Nanobody mutations against an avian focadhesin-like protein

The binder covers a largely hydrophobic helical face of a focadhesin-like protein from birds (Neognathae), together with the loop at the end of the target chain, which may represent just one domain. All structures and binding effects described here are computed, and none has been measured.

Target sequence: MLGSMPKLRAITLRLMTSLWERQDRIYPELQKYLVMSDTPSLSVDKDAQWEKLIAKAACIRDICRKRPYQHGADMLAAISQVLNECTKPDQASPAAIVLEGLRALCEAEVVSI

Starting nanobody (VHH): QVQLQESGGGLVAAGGSLRLSCAASGNTFGINRMGWYRQAPGKERELVASISRRGITYYADSVKGRFTISRDNAKNTVYLAMASLKPEDTAVYYCAASRFKLDFGGYLKLVQGWYWGQGTQVTVSS

A model of the two together, with the target as the first chain:
């Protein structure tokens, strides 16, 4: 259900990210929600899809910055997925946000170039 | 393939010390972080400490000030010096090595791999 409701998913991701910042113990649930595939909706709401992508990108960046050693490796696939989904000019902000996360992982030497 | 061989576990009294070693062999090119995870009975595996090729360290809060990780890049070996050991440090300790690399050939592509040792038991008696 949440996968087909991008505006609700965006709000949920922002809430879960905030809760995770207080309590790392919810990370397994956050990670499951973060990687959940979208279900096609009956209508395309470009603003809601963009809000979802931004919330997803911000969550990934925050995990990479705060817990790079614990969860950073899990984020590599999610970063790649967001970057592959950002193929349109109006999706540049989510790409920039996840690249900040990738930078944090490179600085922590979780990943090499 | 990369093989990880741990050594140095055992039984020690509370307040004592142990030094774990883990040697990586095989195709070790591109390993960027090595470290130690532990798993106590009935608990999830947790990251204890890790160190990058260039010496960037991480320590779990529960071991800061008591454990020291170090790395000999020429020997592809990581060490965990454990001091002031407590009964709650009792666990199987697993060496881990990671190779995560970005490949920019045509796409942003993540090449990733985890390598694990078989584990070494550390038991701290009161």

Numbering is sequential along each chain, not by an antibody scheme. Each trial mutates the template, meaning the best design so far, and is compared with it.

At the start, the nanobody's CDR1 and CDR2 gather around target Tyr69, Gln70 and the loop stretch from Ala108 to Val110. Its CDR3 lies against target Ala73, Leu76, Leu102, Val111 and Ile113, and forms backbone hydrogen bonds with target Ser112.

Trial 1 makes S50G in CDR2, and predicted affinity decreases sharply. Binder Ser50 only grazes target Tyr69, yet the variant has no reliable binding pose. So small a contact does not explain the result, though glycine may loosen the strand that supports CDR2.

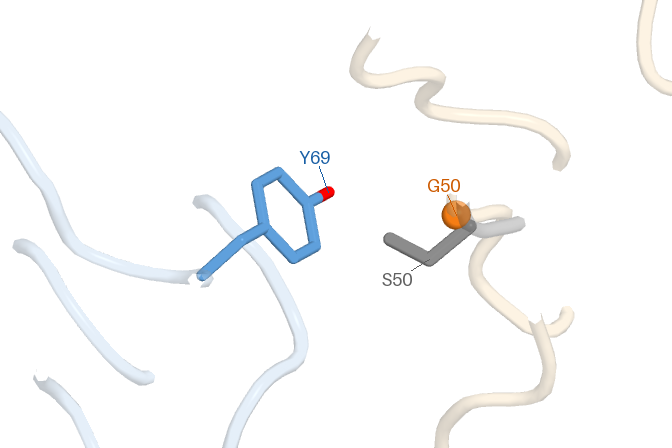
S50G beside target Tyr69, with the old side chain in gray, the new one in orange and target residues in blue. Only one of the repeated predictions is pictured each time, with dashes for its possible hydrogen bonds; only those that persist from model to model count as bonds in the text.

Trial 2 combines S50T, S52R and I56L in CDR2, with a large decrease in predicted affinity. In the template, binder Ser52 hydrogen-bonds to target Glu109 and binder Ile56 rests against it. The variant cannot be placed with confidence. Arginine complements glutamate in charge but may be too long for the serine's place, although any of these mutations could be responsible.

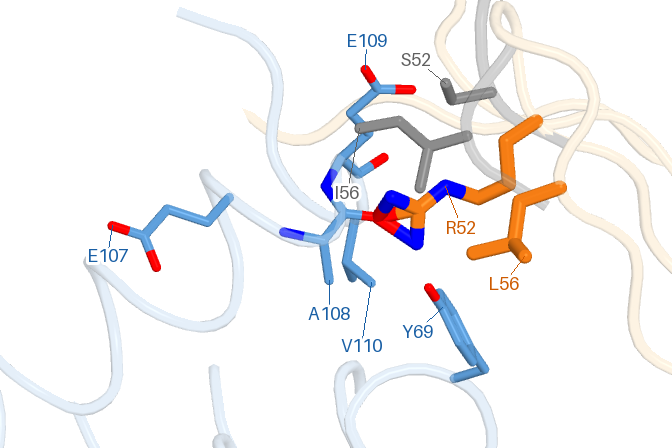
S52R and I56L near target Tyr69 and Glu107 to Val110.

Trial 3 introduces I56K, Y58F and L102I, and predicted affinity increases. Binder Lys56 contacts target Ala108 as well as Glu109, bringing positive charge near an acidic residue. Phe58 gives up the tyrosine's hydrogen bond to target Gln70 but still lies against Tyr69 and Gln70. In CDR3, Ile102 keeps the backbone bond to target Ser112 and the contacts with Leu102 and Val111, while losing Ile113. The credit cannot be divided, and all three mutations enter the template.

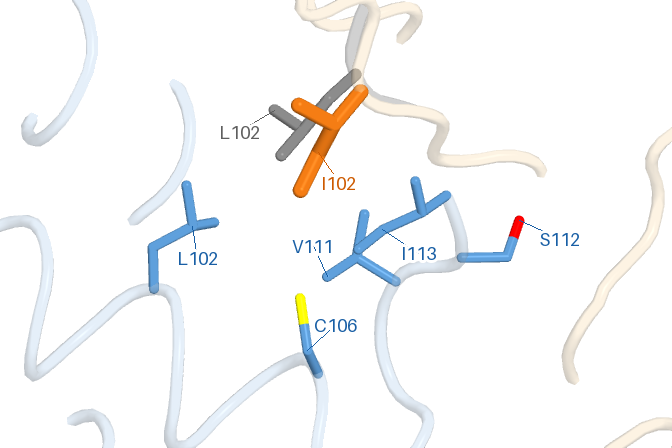
L102I among target Leu102, Cys106, Val111, Ser112 and Ile113.

With S50R and I102V in trial 4, predicted affinity decreases steeply. No dependable pose remains. Arginine may crowd the space near target Tyr69, while valine offers less surface than isoleucine to target Leu102 and Val111. Either could account for the loss.

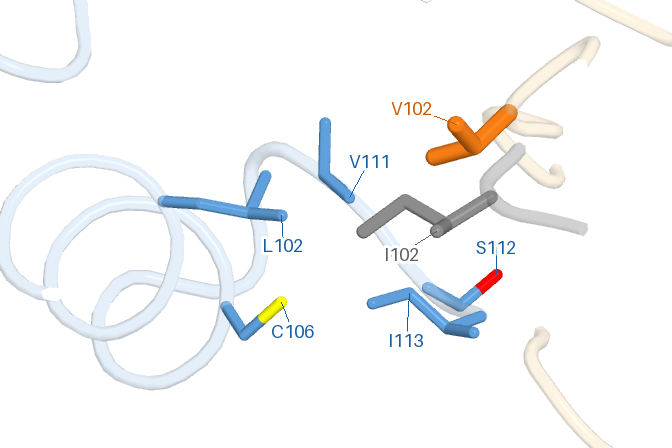
I102V near target Leu102, Val111 and Ser112.

Trial 5 pairs I102L with W114E, and predicted affinity again decreases greatly. The template's Trp114, in CDR3, contacts target Ala73, whereas the variant has no credible pose. Because the starting design binds in the model with leucine at 102, suspicion falls on replacing a large aromatic ring with a charge, though W114E is not tested alone.

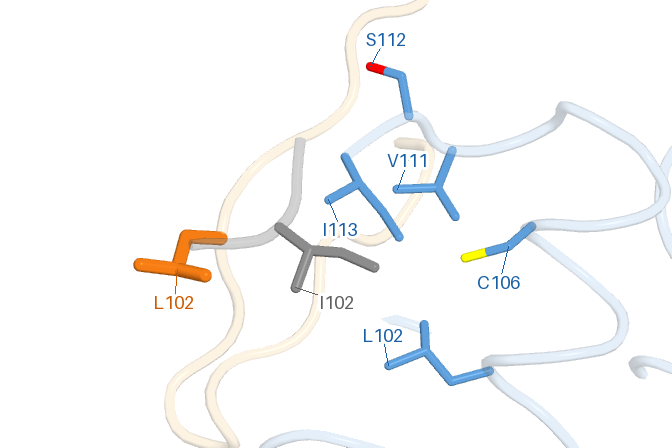
I102L laid onto the earlier design's pose, near target Leu102, Val111 and Ser112.

Trial 6 makes F100K alone and brings a large decrease in predicted affinity. Binder Phe100 covers target Ala73, Leu76 and Val111 while its backbone pairs with Ser112. With lysine, the pose becomes uncertain. This nonpolar patch probably needs the ring's broad surface and offers little to compensate a buried charge.

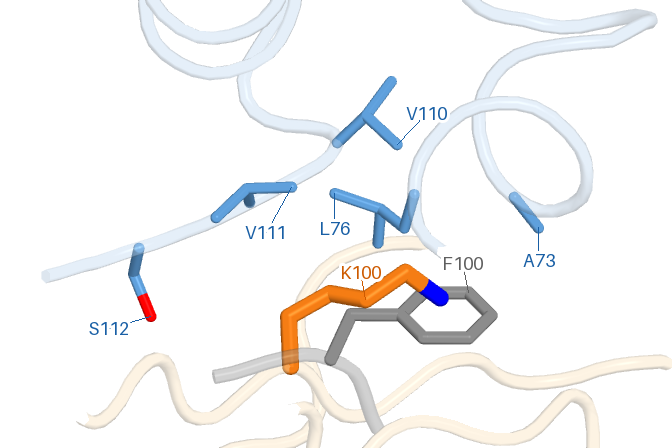
F100K among target Ala73, Leu76, Val110, Val111 and Ser112.

In trial 7, R54Y and F58W together decrease predicted affinity markedly. Binder Tyr54 still touches target Glu109 but cannot make the arginine's salt bridge. Trp58 contacts the same target Tyr69 and Gln70 as phenylalanine, so its bulk gains no new partner. The lost charge pairing is a plausible cause, but the larger ring may contribute.

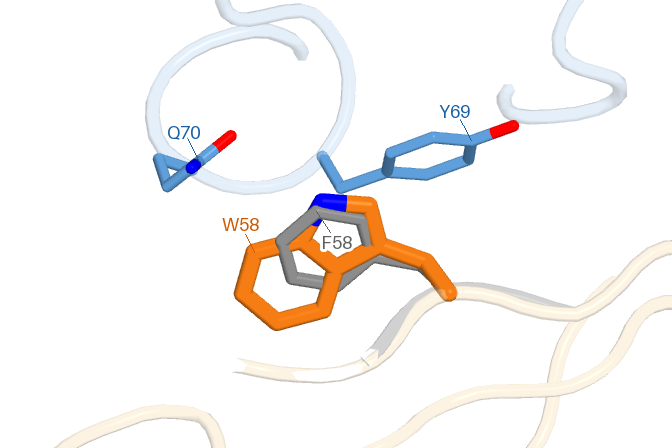
F58W beside target Tyr69 and Gln70.

Trial 8 tries F58A with I102F, and the predicted affinity decrease is large. The complex can no longer be modelled confidently. Alanine removes the ring that lies on target Tyr69 and Gln70, and phenylalanine may overfill the space by target Leu102 and Val111. Their effects are not separated.

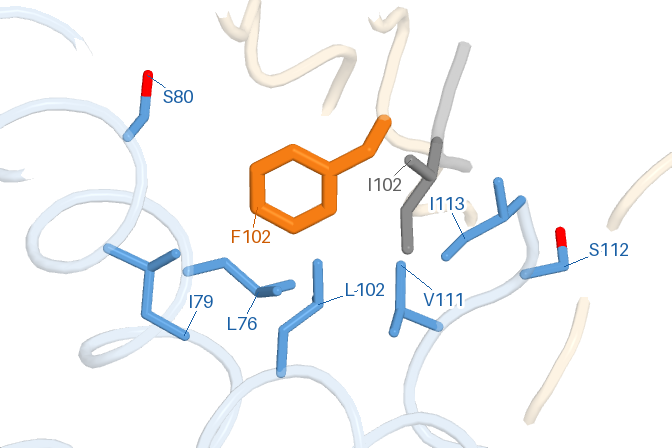
I102F near target Leu76, Ile79, Leu102 and Val111.

Trial 9 makes L110F and Q112R in CDR3, which increase predicted affinity. Where binder Leu110 reaches only target Leu76, Phe110 also meets Ile79 and Leu102. Binder Arg112 settles against Leu76, which the glutamine hardly reaches. Fuller coverage of the hydrophobic face is the likely benefit, and the pair is carried forward.

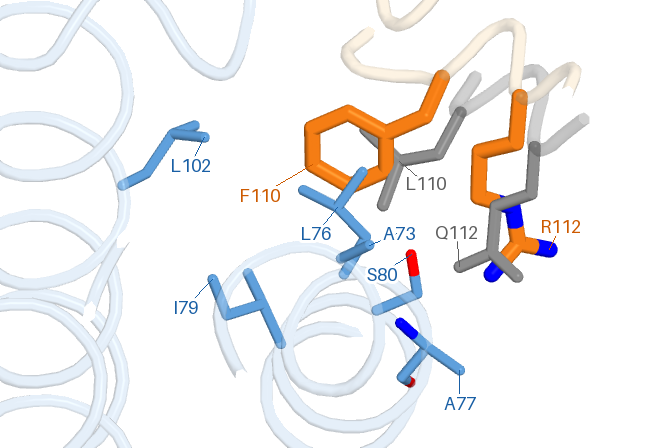
L110F and Q112R near target Ala73, Leu76, Ile79 and Leu102.

Predicted affinity decreases sharply with S52H in trial 10. The template's Ser52 both touches and hydrogen-bonds to target Glu109, and the histidine variant has no trustworthy pose. Histidine can donate a hydrogen bond too, so size or geometry is the likelier problem, consistent with the arginine tried here earlier.

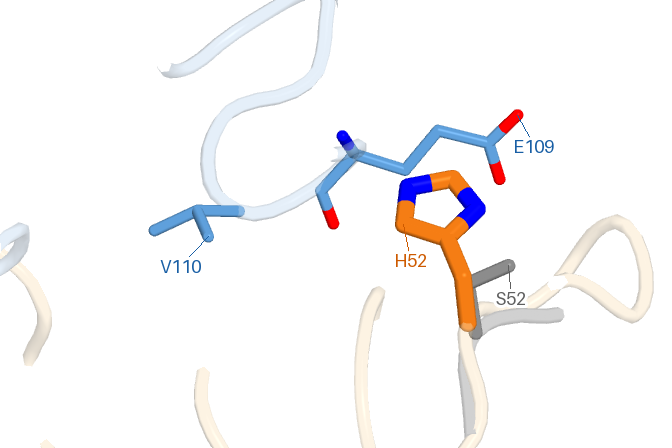
S52H laid onto the earlier design's pose, beside target Glu109 and Val110.

Trial 11 combines K101Y and F110R in CDR3, and predicted affinity decreases. Binder Tyr101 adds target Ser112 to the lysine's contact with Ile113, and binder Asn32 gains a hydrogen bond to Ser112. However, Arg110 finds no stable partner in place of target Leu76, Ile79 and Leu102. Binder Arg112 and Trp114 also lose hold of target Leu76 and Ala73, so the losses on the helical face appear to outweigh the gains at the loop.

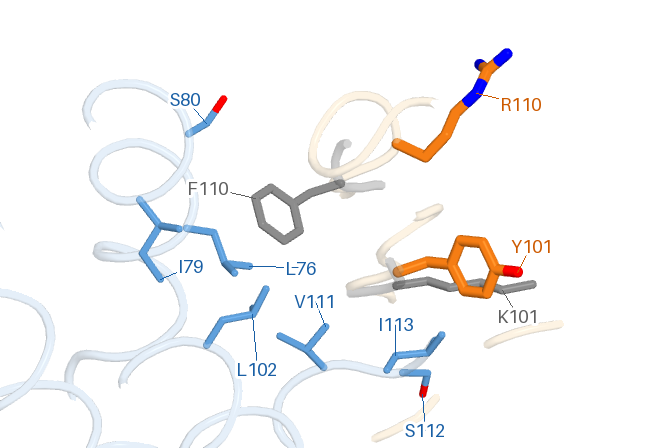
F110R and K101Y near target Leu76, Ile79, Leu102, Ser112 and Ile113.

Trial 12 makes F110R by itself, and this too decreases predicted affinity. The ring's contacts disappear, binder Arg112 leaves target Leu76, and binder Lys101 leaves target Ile113. A charged side chain seems poorly suited to this hydrophobic surface, and the mutation is enough to cause a loss without K101Y.

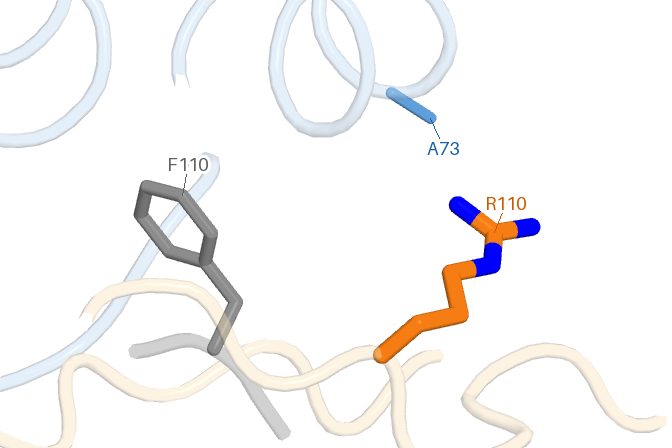
F110R near target Ala73, with the old binder laid onto the new pose.

In trial 13, F58Y joins F110R, and predicted affinity decreases a great deal. No convincing pose is found, a worse result than with F110R alone. Restoring the hydroxyl near target Gln70 therefore seems to hurt in this background. The contacts do not show why, since the starting design accommodates Tyr58.

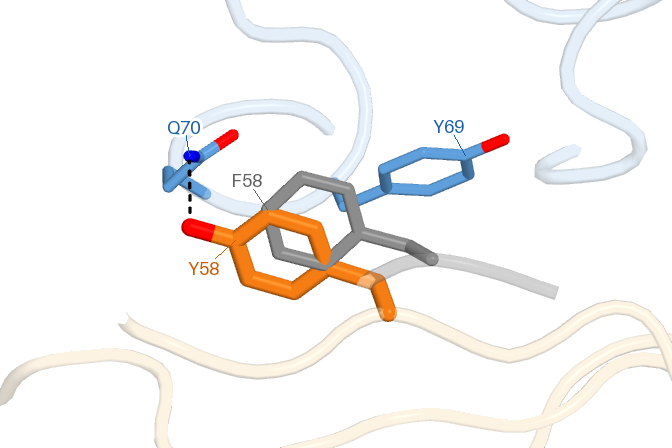
F58Y next to target Tyr69 and Gln70.

Trial 14 brings F110H and R112P, for a decrease in predicted affinity. Neither new residue holds a lasting contact, so both former links to target Leu76 are gone. Binder Asn32 shifts its hydrogen bond from the backbone of target Val110 to that of Glu109, while binder Arg33 and Lys101 lose target Val110 and Ile113, respectively. Histidine is more polar than phenylalanine and proline restricts the backbone, so either may unseat CDR3.

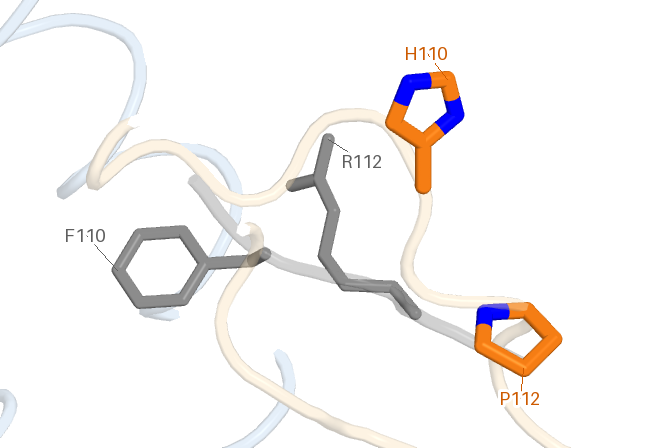
F110H and R112P with the old binder laid onto the new pose, and no target residue close enough to draw.

F58Y, K101S and R112F make up trial 15, where predicted affinity decreases strongly. Binder Tyr58 regains its hydrogen bond to target Gln70 and Phe112 spreads over target Ala73, Leu76 and Ala77, but Ser101 loses target Ile113. Binder Asn32 and Arg33 lose their bonds to the backbone of target Val110 and Ala108, while Arg33 and Lys56 form new ones to the backbone of target Glu109 and Glu107. The disturbed CDR1 grip may matter more than the added contacts, but no single mutation can be blamed.

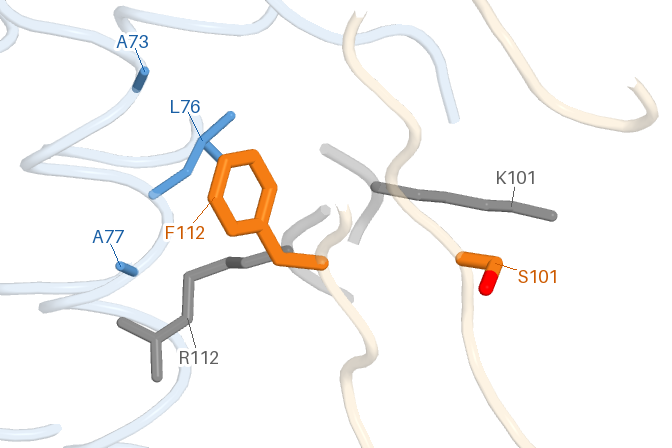
R112F and K101S with target Ala73, Leu76 and Ala77, the old binder laid onto the new pose.

Trial 16 makes S50D, R54P and F110L, and a large decrease in predicted affinity follows. The pose is again unreliable. Aspartate adds negative charge to a CDR that faces target Glu109, proline removes a positive charge there, and leucine gives back the ring's extra reach. Since earlier templates hold a pose with Leu110, the CDR2 mutations are the stronger suspects.

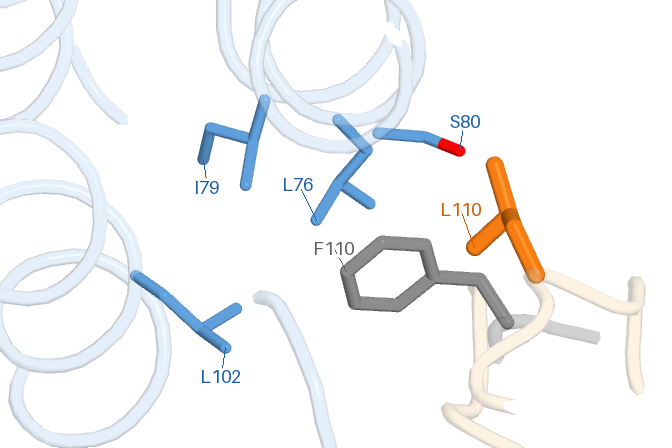
F110L near target Leu76, Ile79, Ser80 and Leu102.

Trial 17 shortens a CDR3 side chain with L108V, and predicted affinity increases. Binder Leu108 touches only target Leu83, whereas Val108 contacts Ser80, Leu83 and Asn84 and hydrogen-bonds to Asn84 through its backbone. Binder Phe104 gains target Leu83 and Leu99, and Phe100 gains target Val110. In exchange, Phe100 loses some backbone bonding to target Ser112, Lys101 leaves target Ile113, and Ile102 leaves target Val111. The smaller residue probably lets CDR3 sit closer to the helix, and L108V joins the template.

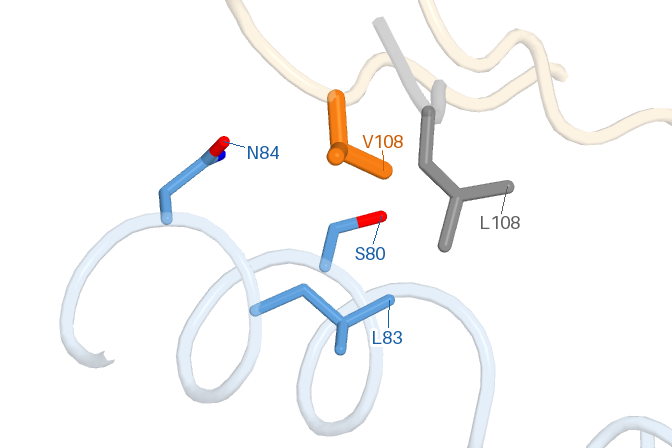
L108V with target Ser80, Leu83 and Asn84, the old binder laid onto the new pose.

Trial 18 applies F110R to this template, and predicted affinity decreases. Binder Phe110 now rests on target Leu76 and Ala77, and arginine keeps neither contact. The recent gains by binder Phe100 and Phe104 vanish too, although Ile102 recovers target Val111 and Arg33 bonds to the backbone of target Glu109. The ring at 110 appears to help seat the rest of CDR3.

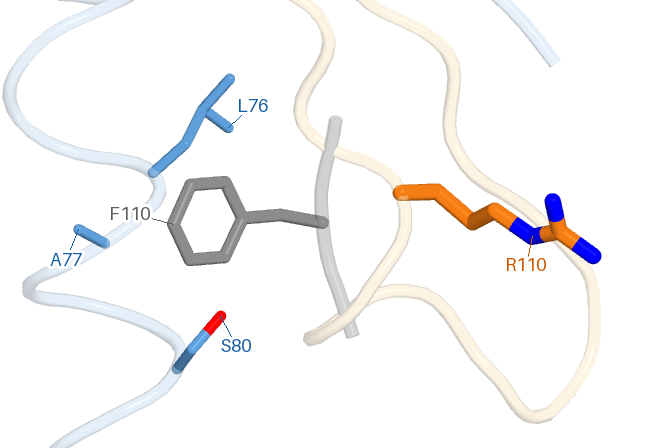
F110R near target Leu76, Ala77 and Ser80.

Trial 19 combines R33K, F58M and F110Y, and predicted affinity decreases severely. No well-defined pose survives. In the template, CDR1's Arg33 contacts target Tyr69, Glu109 and Val110 and hydrogen-bonds to the Ala108 backbone, which lysine may not reproduce despite sharing its charge. Methionine also removes the ring at 58, and tyrosine brings a hydroxyl toward a nonpolar patch, so the cause stays open.

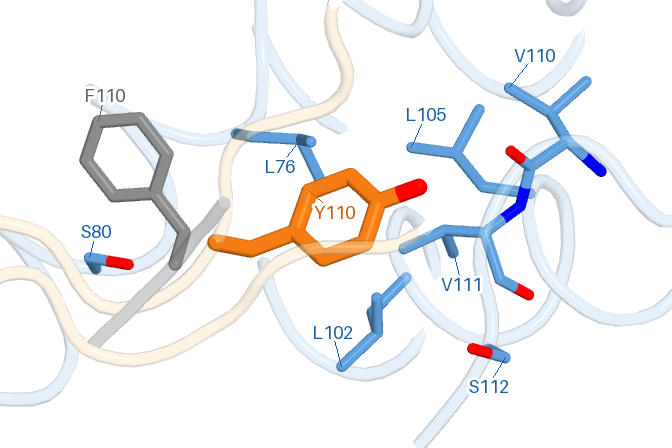
F110Y laid onto the earlier design's pose, near target Leu76, Ser80 and Leu102.

The best design is the one from trial 17, carrying I56K, Y58F, L102I, L108V, L110F and Q112R. Its predicted affinity is far higher than at the start, and its interface is modelled with confidence.

Final nanobody: QVQLQESGGGLVAAGGSLRLSCAASGNTFGINRMGWYRQAPGKERELVASISRRGKTFYADSVKGRFTISRDNAKNTVYLAMASLKPEDTAVYYCAASRFKIDFGGYVKFVRGWYWGQGTQVTVSS

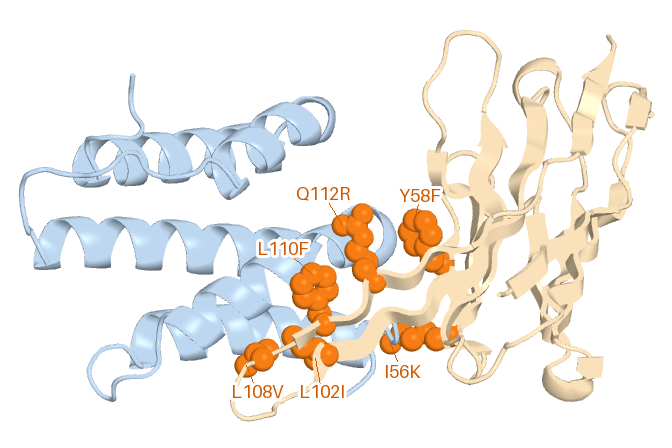
The final complex, with the target in pale blue, the binder in pale orange and side chains that differ from the start as orange spheres.

On the target's hydrophobic face, the predictions favor a nonpolar CDR3: phenylalanine at binder positions 100 and 110 over target Leu76, and a compact valine at 108 against target Ser80, Leu83 and Asn84. Binder Ile102 and Phe104 cover target Leu102 and Ile113, with the backbone at 100 and 102 paired to target Ser112. Positive charge fits at binder 112, where arginine forms a salt bridge with target Asp74 in the final model.

Around target Glu109, the predictions favor a small hydrogen-bonding serine at binder 52, flanked by basic Arg33, Arg54 and Lys56, with Phe58 against target Tyr69 and Gln70. The support for individual flanking residues is less certain, because they change only in combinations. The clearest things to avoid are positive charge at binder 100 or 110, bulk at 52, and glycine in place of Ser50, a residue whose every tested replacement comes with a large predicted loss despite its slight contact with the target.